# Shaping a minibinder against a cupin domain

The surface this binder covers on its target, a cupin type-2 domain-containing protein, is mostly loop. It offers aromatic side chains, exposed backbone and, to one side, a cluster of charges. All structures and binding outcomes here come from computation rather than measurement.

Target sequence: MNAHLIPLAENAGVPNNPQLPARRYPSALKGQSAAQVRDHLKARDWFGSWTGQIYNFHHYHSHAHEVIVVLRGQAGVILGGAGGPELSVGEGDVLLIPAGVGHCSLHHSADFQIMGAYAAGRSWDICRPEDTDLAWARARIAEVPDWVQEPV

Starting minibinder, 71 residues: MKKLKISKERRKELDNLPMKYRRGEMTALEAVIALLKHLMKQGYSLEEAMEEAYNYFPNIEEYEEEAKKLE

Predicted starting complex, target first:
């Protein structure tokens, strides 16, 4: 699968991940049901799936790599903290969001829904830039093993 | 509309409820109701709590009928 790499330096109080760029896979899982997406992700070592929304406040996970698959609808998503790149995402799009990488929804269609999952099913947290010490976050991010397989 | 100042500790408590939903420990309805109750205990009106909970659940209107029972 041809990933679009989005390297993100520390920005706006968000550590991002200096070693691991975010990845976008346009329409990679288009036309699949939620169950098919979950089974596909599990087969590639991405567990702990849930369906829902992208929060509309900027946040990151200090100790887990996340994948987001758009199941339906469309949204605008900003990565990497305030002023970072904005992506338009739609059905079947896949975002790999490494530990530390900020993300936030800016707008979405009424029917927008995603599936999220985590590499190796790692425990995850919610870190907000305004609440989280950067040195602490960087140390936790450095402890996260690389994923075994890309999500698509 | 006024915006109550929420401490870092309180924000951590609020974040836990949507996380429980994502971990499968609560249904979405259970998490929304718990979130609203927590906010109202901090002094939010139901309307204010719904607006804050929107940050976690942008589809909050789907739960409006159950939420009204909290008033």
């Amino acid at each position: 699968m041809n990933a679009h790499l989005i390297p993100l330096a520390e920005n706006a109080g968000v550590p991002n991940n200096p070693q691991l760029p975010a990845r976008r896979y346009p329409s990679a899982l288009k036309g699949q049901s939620a169950a098919q997406v979950r089974d596909h992700l599990k087969a590639r070592d991405w567990f702990g799936s849930w369906t829902g929304q992208i929060y509309n406040f900027h946040h990151y996970h200090s100790h887990a790599h996340e994948v987001i698959v758009v199941l339906r609808g469309q949204a605008g998503v900003i990565l990497g903290g305030a002023g970072g790149p904005e992506l338009s995402v739609g059905e079947g799009d896949v975002l790999l969001i490494p530990a530390g990488v900020g993300h936030c929804s800016l707008h979405h269609s009424a029917d927008f829904q995603i599936m999220g999952a985590y590499a190796a099913g790692r425990s995850w947290d919610i870190c907000r830039p305004e609440d989280t010490d950067l040195a602490w976050a960087r140390a936790r991010i450095a402890e996260v093993p690389d994923w075994v397989q890309e999500p698509v | 509309m006024k915006k109550l100042k929420i401490s870092k500790e309180r924000r951590k408590e609020l974040d836990n409820l949507p996380m429980k939903y994502r971990r499968g420990e609560m249904t979405a309805l259970e998490a929304v109701i718990a979130l609203l109750k927590h906010l109202m205990k901090q002094g939010y009106s139901l309307e204010e709590a719904m607006e804050e909970a929107y940050n976690y659940f942008p589809n909050i209107e789907e739960y409006e009928e159950e939420a009204k029972k909290l008033e």

The binder's first helix runs from target R128 and D131, past I126 and W124, to W50 and Y55. Its third helix meets the target loop carrying Y55, N56 and F57. Each step makes one or more swaps in the baseline, the best design so far, and is judged against it.

## The first helix and the binder's loops

Step 1 makes M19→W, and the modelled interface deteriorates. Binder M19, on the first helix, lies against target W124, D125 and I126. With tryptophan there, the binder cannot be placed reliably. A rigid indole may not fit where a flexible methionine does, and M19 stays.

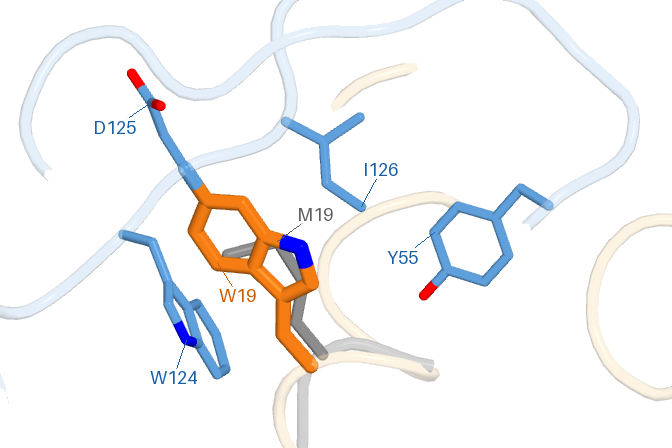
M19→W beside target Y55, W124, D125 and I126, with the old side chain gray, the new one orange and target residues blue. Dashes in these pictures mark polar contacts in a single prediction; a bond that most other predictions lack is treated as absent in the text.

Step 2 combines R11→K, P58→G and I60→V, and underperforms in silico. Binder R11 forms a salt bridge with target D131. In the loop after the third helix, P58 rests on target Q53 and H108, while I60 has no lasting partner. The variant yields no trustworthy complex, so the cause is unclear, and it is dropped.

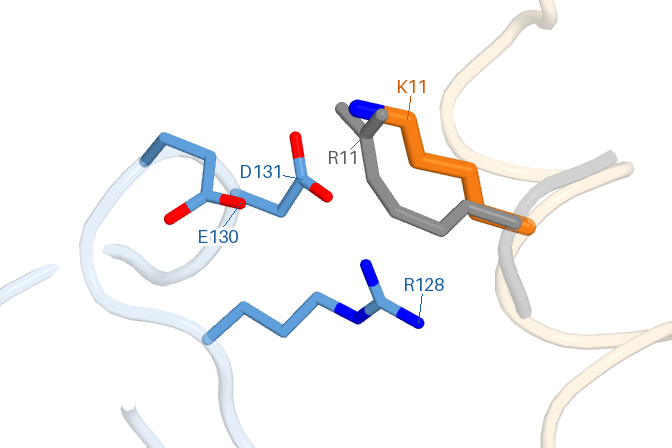
R11→K with target R128, E130 and D131.

In step 3, P18→A improves predicted binding. The proline sits against target Y55, whereas alanine only grazes that ring, so extra contact is not the explanation. Alanine restores a backbone NH and generally suits a helix, which may steady this part of the first helix. A18 enters the baseline.

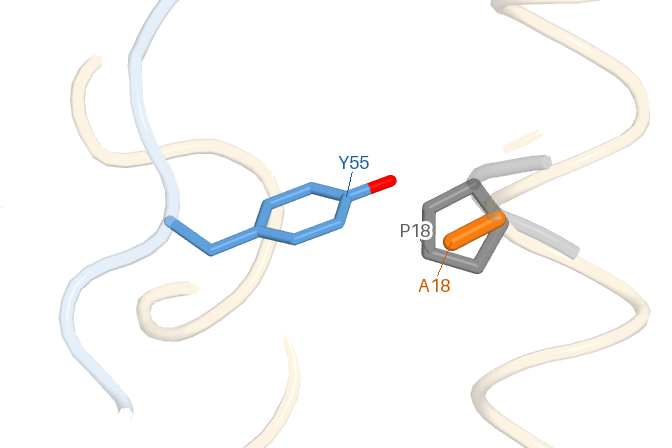
P18→A next to target Y55.

Step 4 makes I6→L, and the modelled interaction gets stronger. Neither residue, in the loop before the first helix, holds a contact with the target. Any benefit is presumably indirect, perhaps through the binder's own packing. L6 is carried forward.

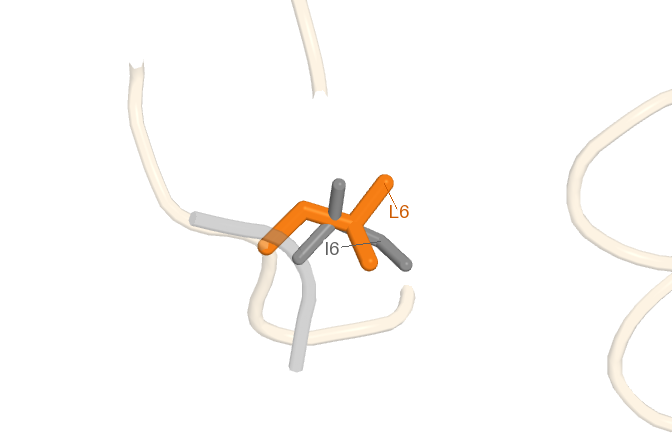
I6→L, with no target residue near enough to draw.

## Around target W124 and R128

Step 5 pairs R23→I with Y56→S, and predicted binding is sharply reduced. Binder R23 hydrogen-bonds to the backbone of target W124. Binder Y56, on the third helix, lies against target Y55 and F57 and hydrogen-bonds to R128. Isoleucine has no side-chain donor, and serine lacks tyrosine's ring and reach, so either could explain why no convincing complex emerges. Neither is kept.

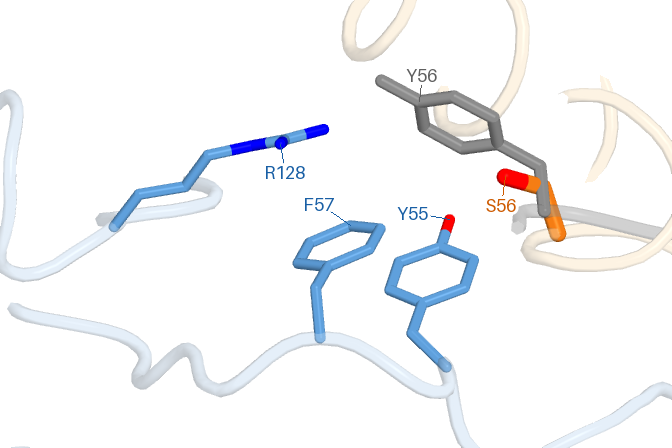
Y56→S among target Y55, F57 and R128.

With D15→F, M19→W and N55→Q in step 6, the modelled interface deteriorates badly. Phenylalanine cannot replace the salt bridge from binder D15 to target R128, and glutamine lengthens a side chain that already hydrogen-bonds to target N56. The tryptophan is unfavorable even alone. Without a dependable pose these costs cannot be separated, and the baseline stands.

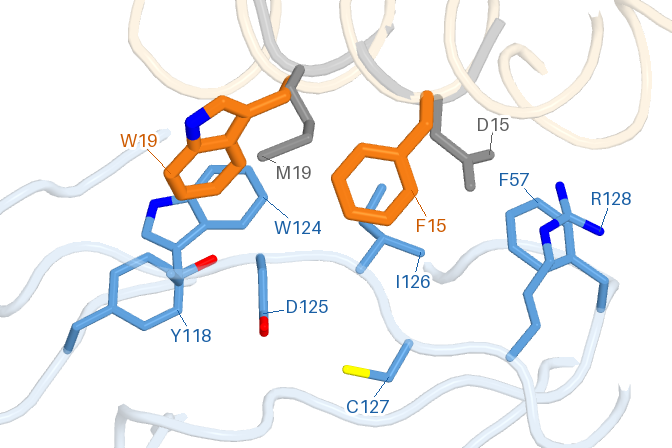
D15→F and M19→W, laid onto the earlier design's pose, near target F57, W124, D125, I126 and R128.

Step 7 brings R11→K, M40→L and P58→G, and predicted binding is essentially unchanged. Lysine pairs with target E130 as well as D131, though it remains near the like charge of R128. Glycine gives up most of the proline's contact with target Q53 and H108, and position 40, on the second helix, stays out of the interface. Gains and losses, including several elsewhere, may cancel. The variant is not adopted.

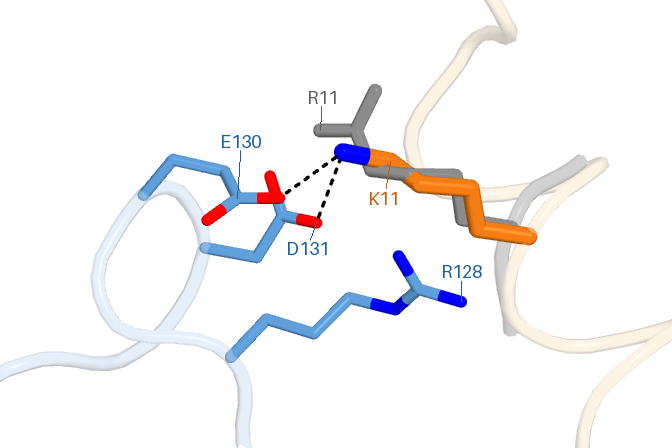
R11→K facing target R128, E130 and D131.

## The target loop from T51 to F57

Step 8, A18→N with Y56→M, is predicted to diminish binding greatly. Binder N18 gains a hydrogen bond to target Y55, but M56, while still touching Y55, loses the tyrosine's contacts with target F57 and R128. The binder shifts: its R22 loses hydrogen bonds to target Q53 and Y55, and its N55 loses the backbone pairing with target N56. The missing tyrosine is a plausible cause, though N18 may contribute. Both swaps are discarded.

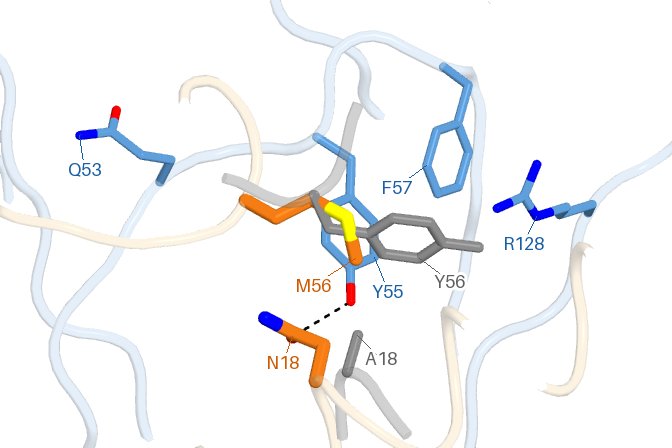
Y56→M and A18→N with target Q53, Y55, F57 and R128.

Step 9 combines R11→K, Y21→F and P58→G, and outperforms the baseline in silico. Lysine again reaches target E130, and glycine again loosens the contact with Q53 and H108. Phenylalanine, on the first helix, loses the tyrosine's hydrogen bond to the backbone of target T51, while binder A18 settles against target Y55. The contrast with step 7 points toward F21, but that step also carries L40, and the contacts offer no clear reason for the gain. All three swaps join the baseline.

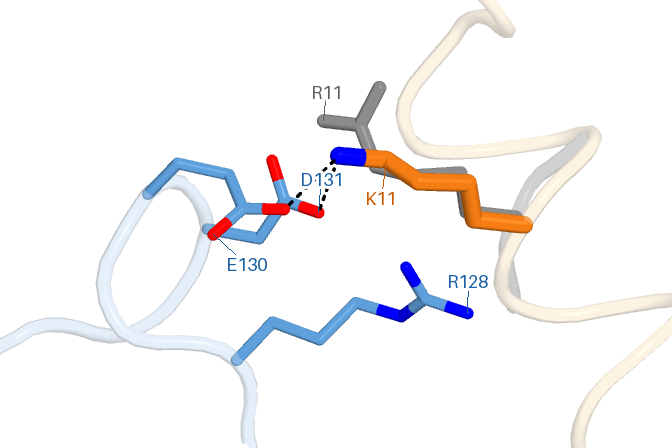
R11→K alongside target R128, E130 and D131.

In step 10, F21→K, L36→V and I60→V leave predicted binding about level. Lysine restores a hydrogen bond to the backbone of target T51, while binder positions 36 and 60 have no persistent target contact before or after. Together with step 9, this suggests that the T51 bond matters little. The baseline is retained.

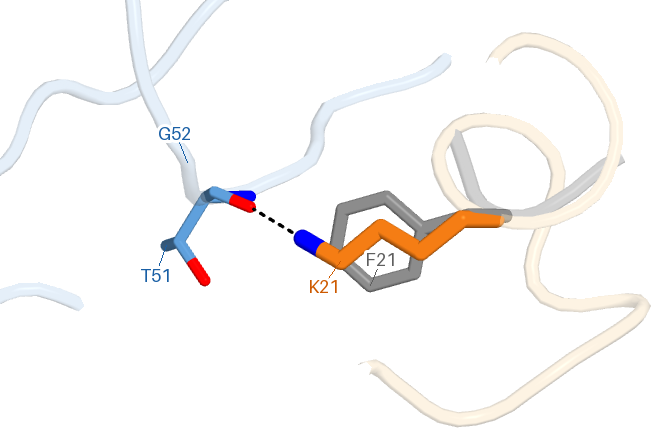
F21→K near target T51 and G52.

Step 11 makes A18→L and N55→L, and the modelled interaction gets much weaker. L18 still leans on target Y55, but L55 only brushes the target, and both the side-chain and backbone hydrogen bonds to N56 are gone. Binder K8, R22 and Y56 also lose hydrogen bonds, to target D131, Q53 and R128 respectively. The asparagine may hold the binder in register, although bulk at position 18 could also displace it. Neither leucine is kept.

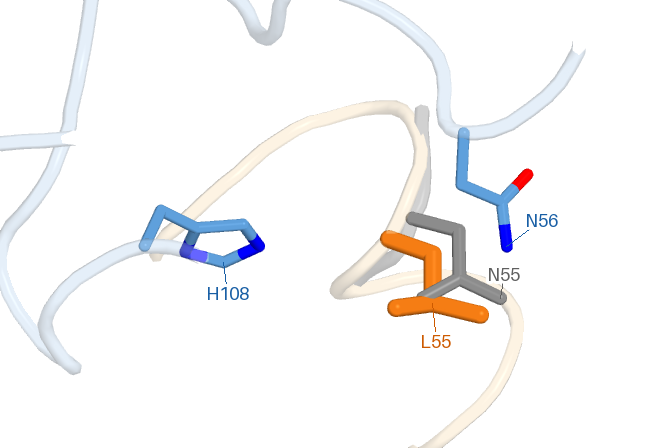
N55→L with target N56 and H108, the old binder laid onto the new pose.

## The aromatic patch of target W50, Y55 and W124

Step 12 pairs M19→F with F21→L, and underperforms by a wide margin in silico. In the baseline, M19 fits against target W124 and I126, while F21 hardly reaches T51. The variant has no reliable docked arrangement. Another ring at position 19 is the likelier culprit, given step 1, but the swaps are not separated. Both are dropped.

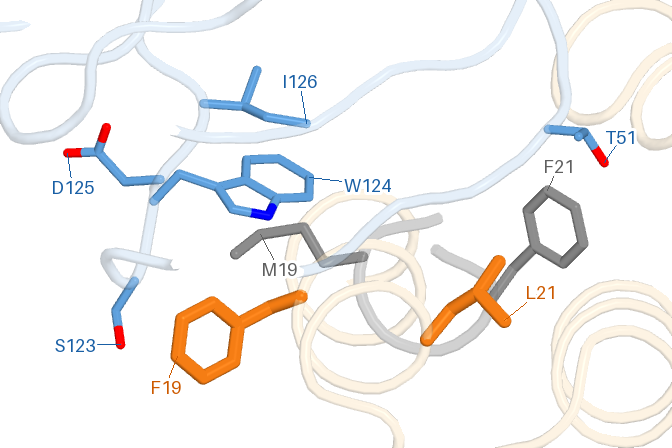
M19→F and F21→L beside target T51, S123, W124, D125 and I126.

Step 13 makes M19→L alone, and predicted binding is greatly reduced. Leucine still contacts target W124 and I126. However, binder A18 comes away from target Y55, and R22 trades its hydrogen bond to the Q53 backbone for one to target Y118. Hydrophobicity is apparently not enough: the site seems to favor a slender, unbranched chain, which also fits the tryptophan and phenylalanine results. Methionine stays.

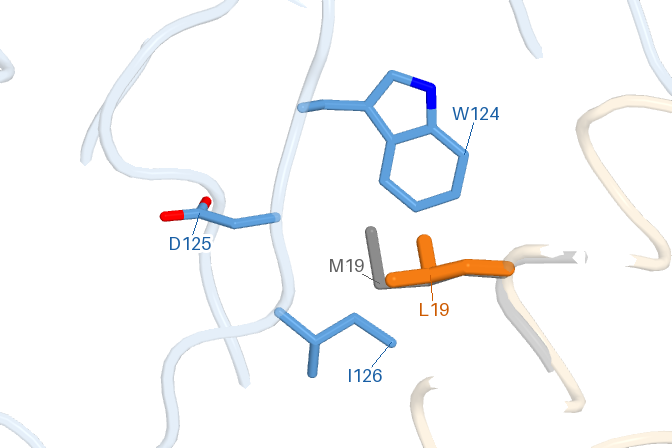
M19→L against target W124, D125 and I126.

With A18→S and A28→E in step 14, the modelled interface improves. Serine keeps alanine's contact with target Y55 and adds a hydrogen bond to it with little extra bulk. Position 28, on the second helix, does not engage the target in either form. Serine offers the visible explanation, though an indirect contribution from glutamate remains possible. Both go forward.

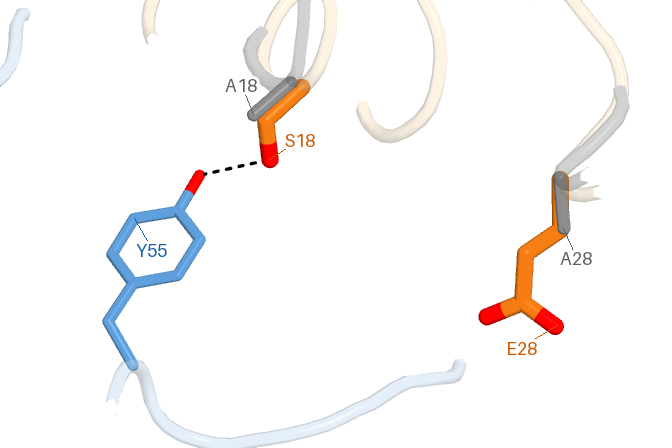
A18→S and A28→E, shown with target Y55.

Step 15 makes F57→I in the binder's third helix, and the modelled interaction gets far weaker. Both side chains merely skim target Q53, so the contacts do not explain the result. The ring may support the binder's own fold next to its N55 and Y56. Phenylalanine is retained.

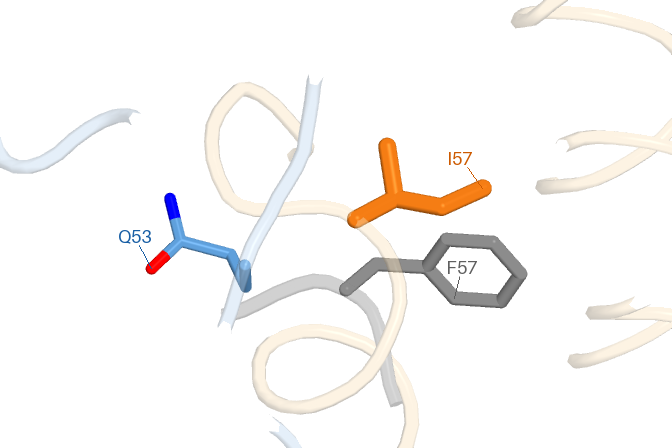
Binder F57→I near target Q53.

Step 16 combines K11→R, R22→P and Y56→F, and is predicted to diminish binding. R11 keeps the salt bridge to target D131 but not to E130. P22 still touches target W50 and W124, but loses the hydrogen bonds to Q53 and Y55 and may strain the helix. F56 preserves the packing on target Y55 and F57, yet has no hydroxyl for R128. Binder S18 also parts from target Y55. The lost polar contacts probably add up, and the variant is set aside.

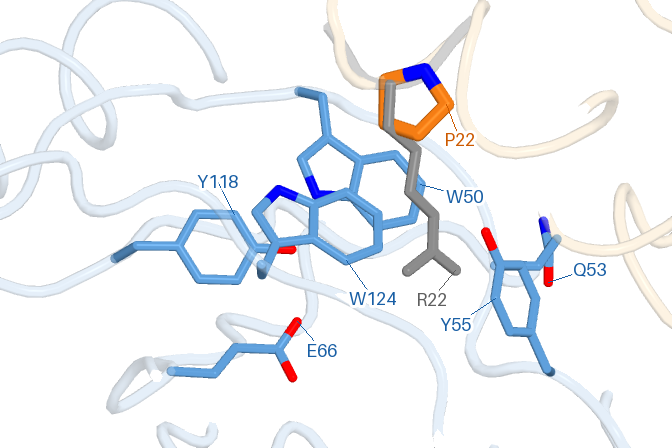
R22→P among target W50, Q53, Y55, E66, Y118 and W124.

## The interface as a whole

The best design is the baseline from step 14, carrying I6→L, R11→K, P18→S, Y21→F, A28→E and P58→G relative to the start. It far outperforms the starting design in silico, and its interface is predicted with confidence.

Final sequence: MKKLKLSKERKKELDNLSMKFRRGEMTELEAVIALLKHLMKQGYSLEEAMEEAYNYFGNIEEYEEEAKKLE

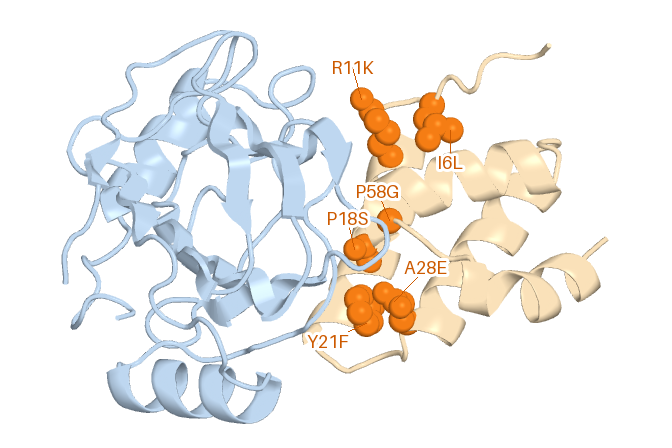
The final complex, with the target pale blue, the binder pale orange and side chains that differ from the start as orange spheres.

On the binder's first helix, the predictions favor K8 and K11 toward target D131, with K11 also reaching E130, and an acidic D15 opposite target R128. They favor a small residue at 18 beside target Y55, and methionine at 19 against W124 and I126. Binder R22 lies along the target's aromatic patch and hydrogen-bonds to Q53 and Y55, while R23 reaches the backbone of target W124.

On the third helix, the favored design pairs an asparagine at 55 with target N56. Its tyrosine at 56 offers a ring to target Y55 and F57 and a hydroxyl to R128, and its Y54 hydrogen-bonds to target H108. Many of these preferences rest on modelled contacts or combined swaps rather than isolated changes.

The predictions argue most directly against bulky or branched residues at binder position 19, proline at 18 and isoleucine at 57. Less directly, they argue against removing the hydrogen-bonding side chains at 22, 23, 55 and 56. Position 21 appears more forgiving, but positions 6 and 57 show that a residue with little or no target contact can still change predicted binding.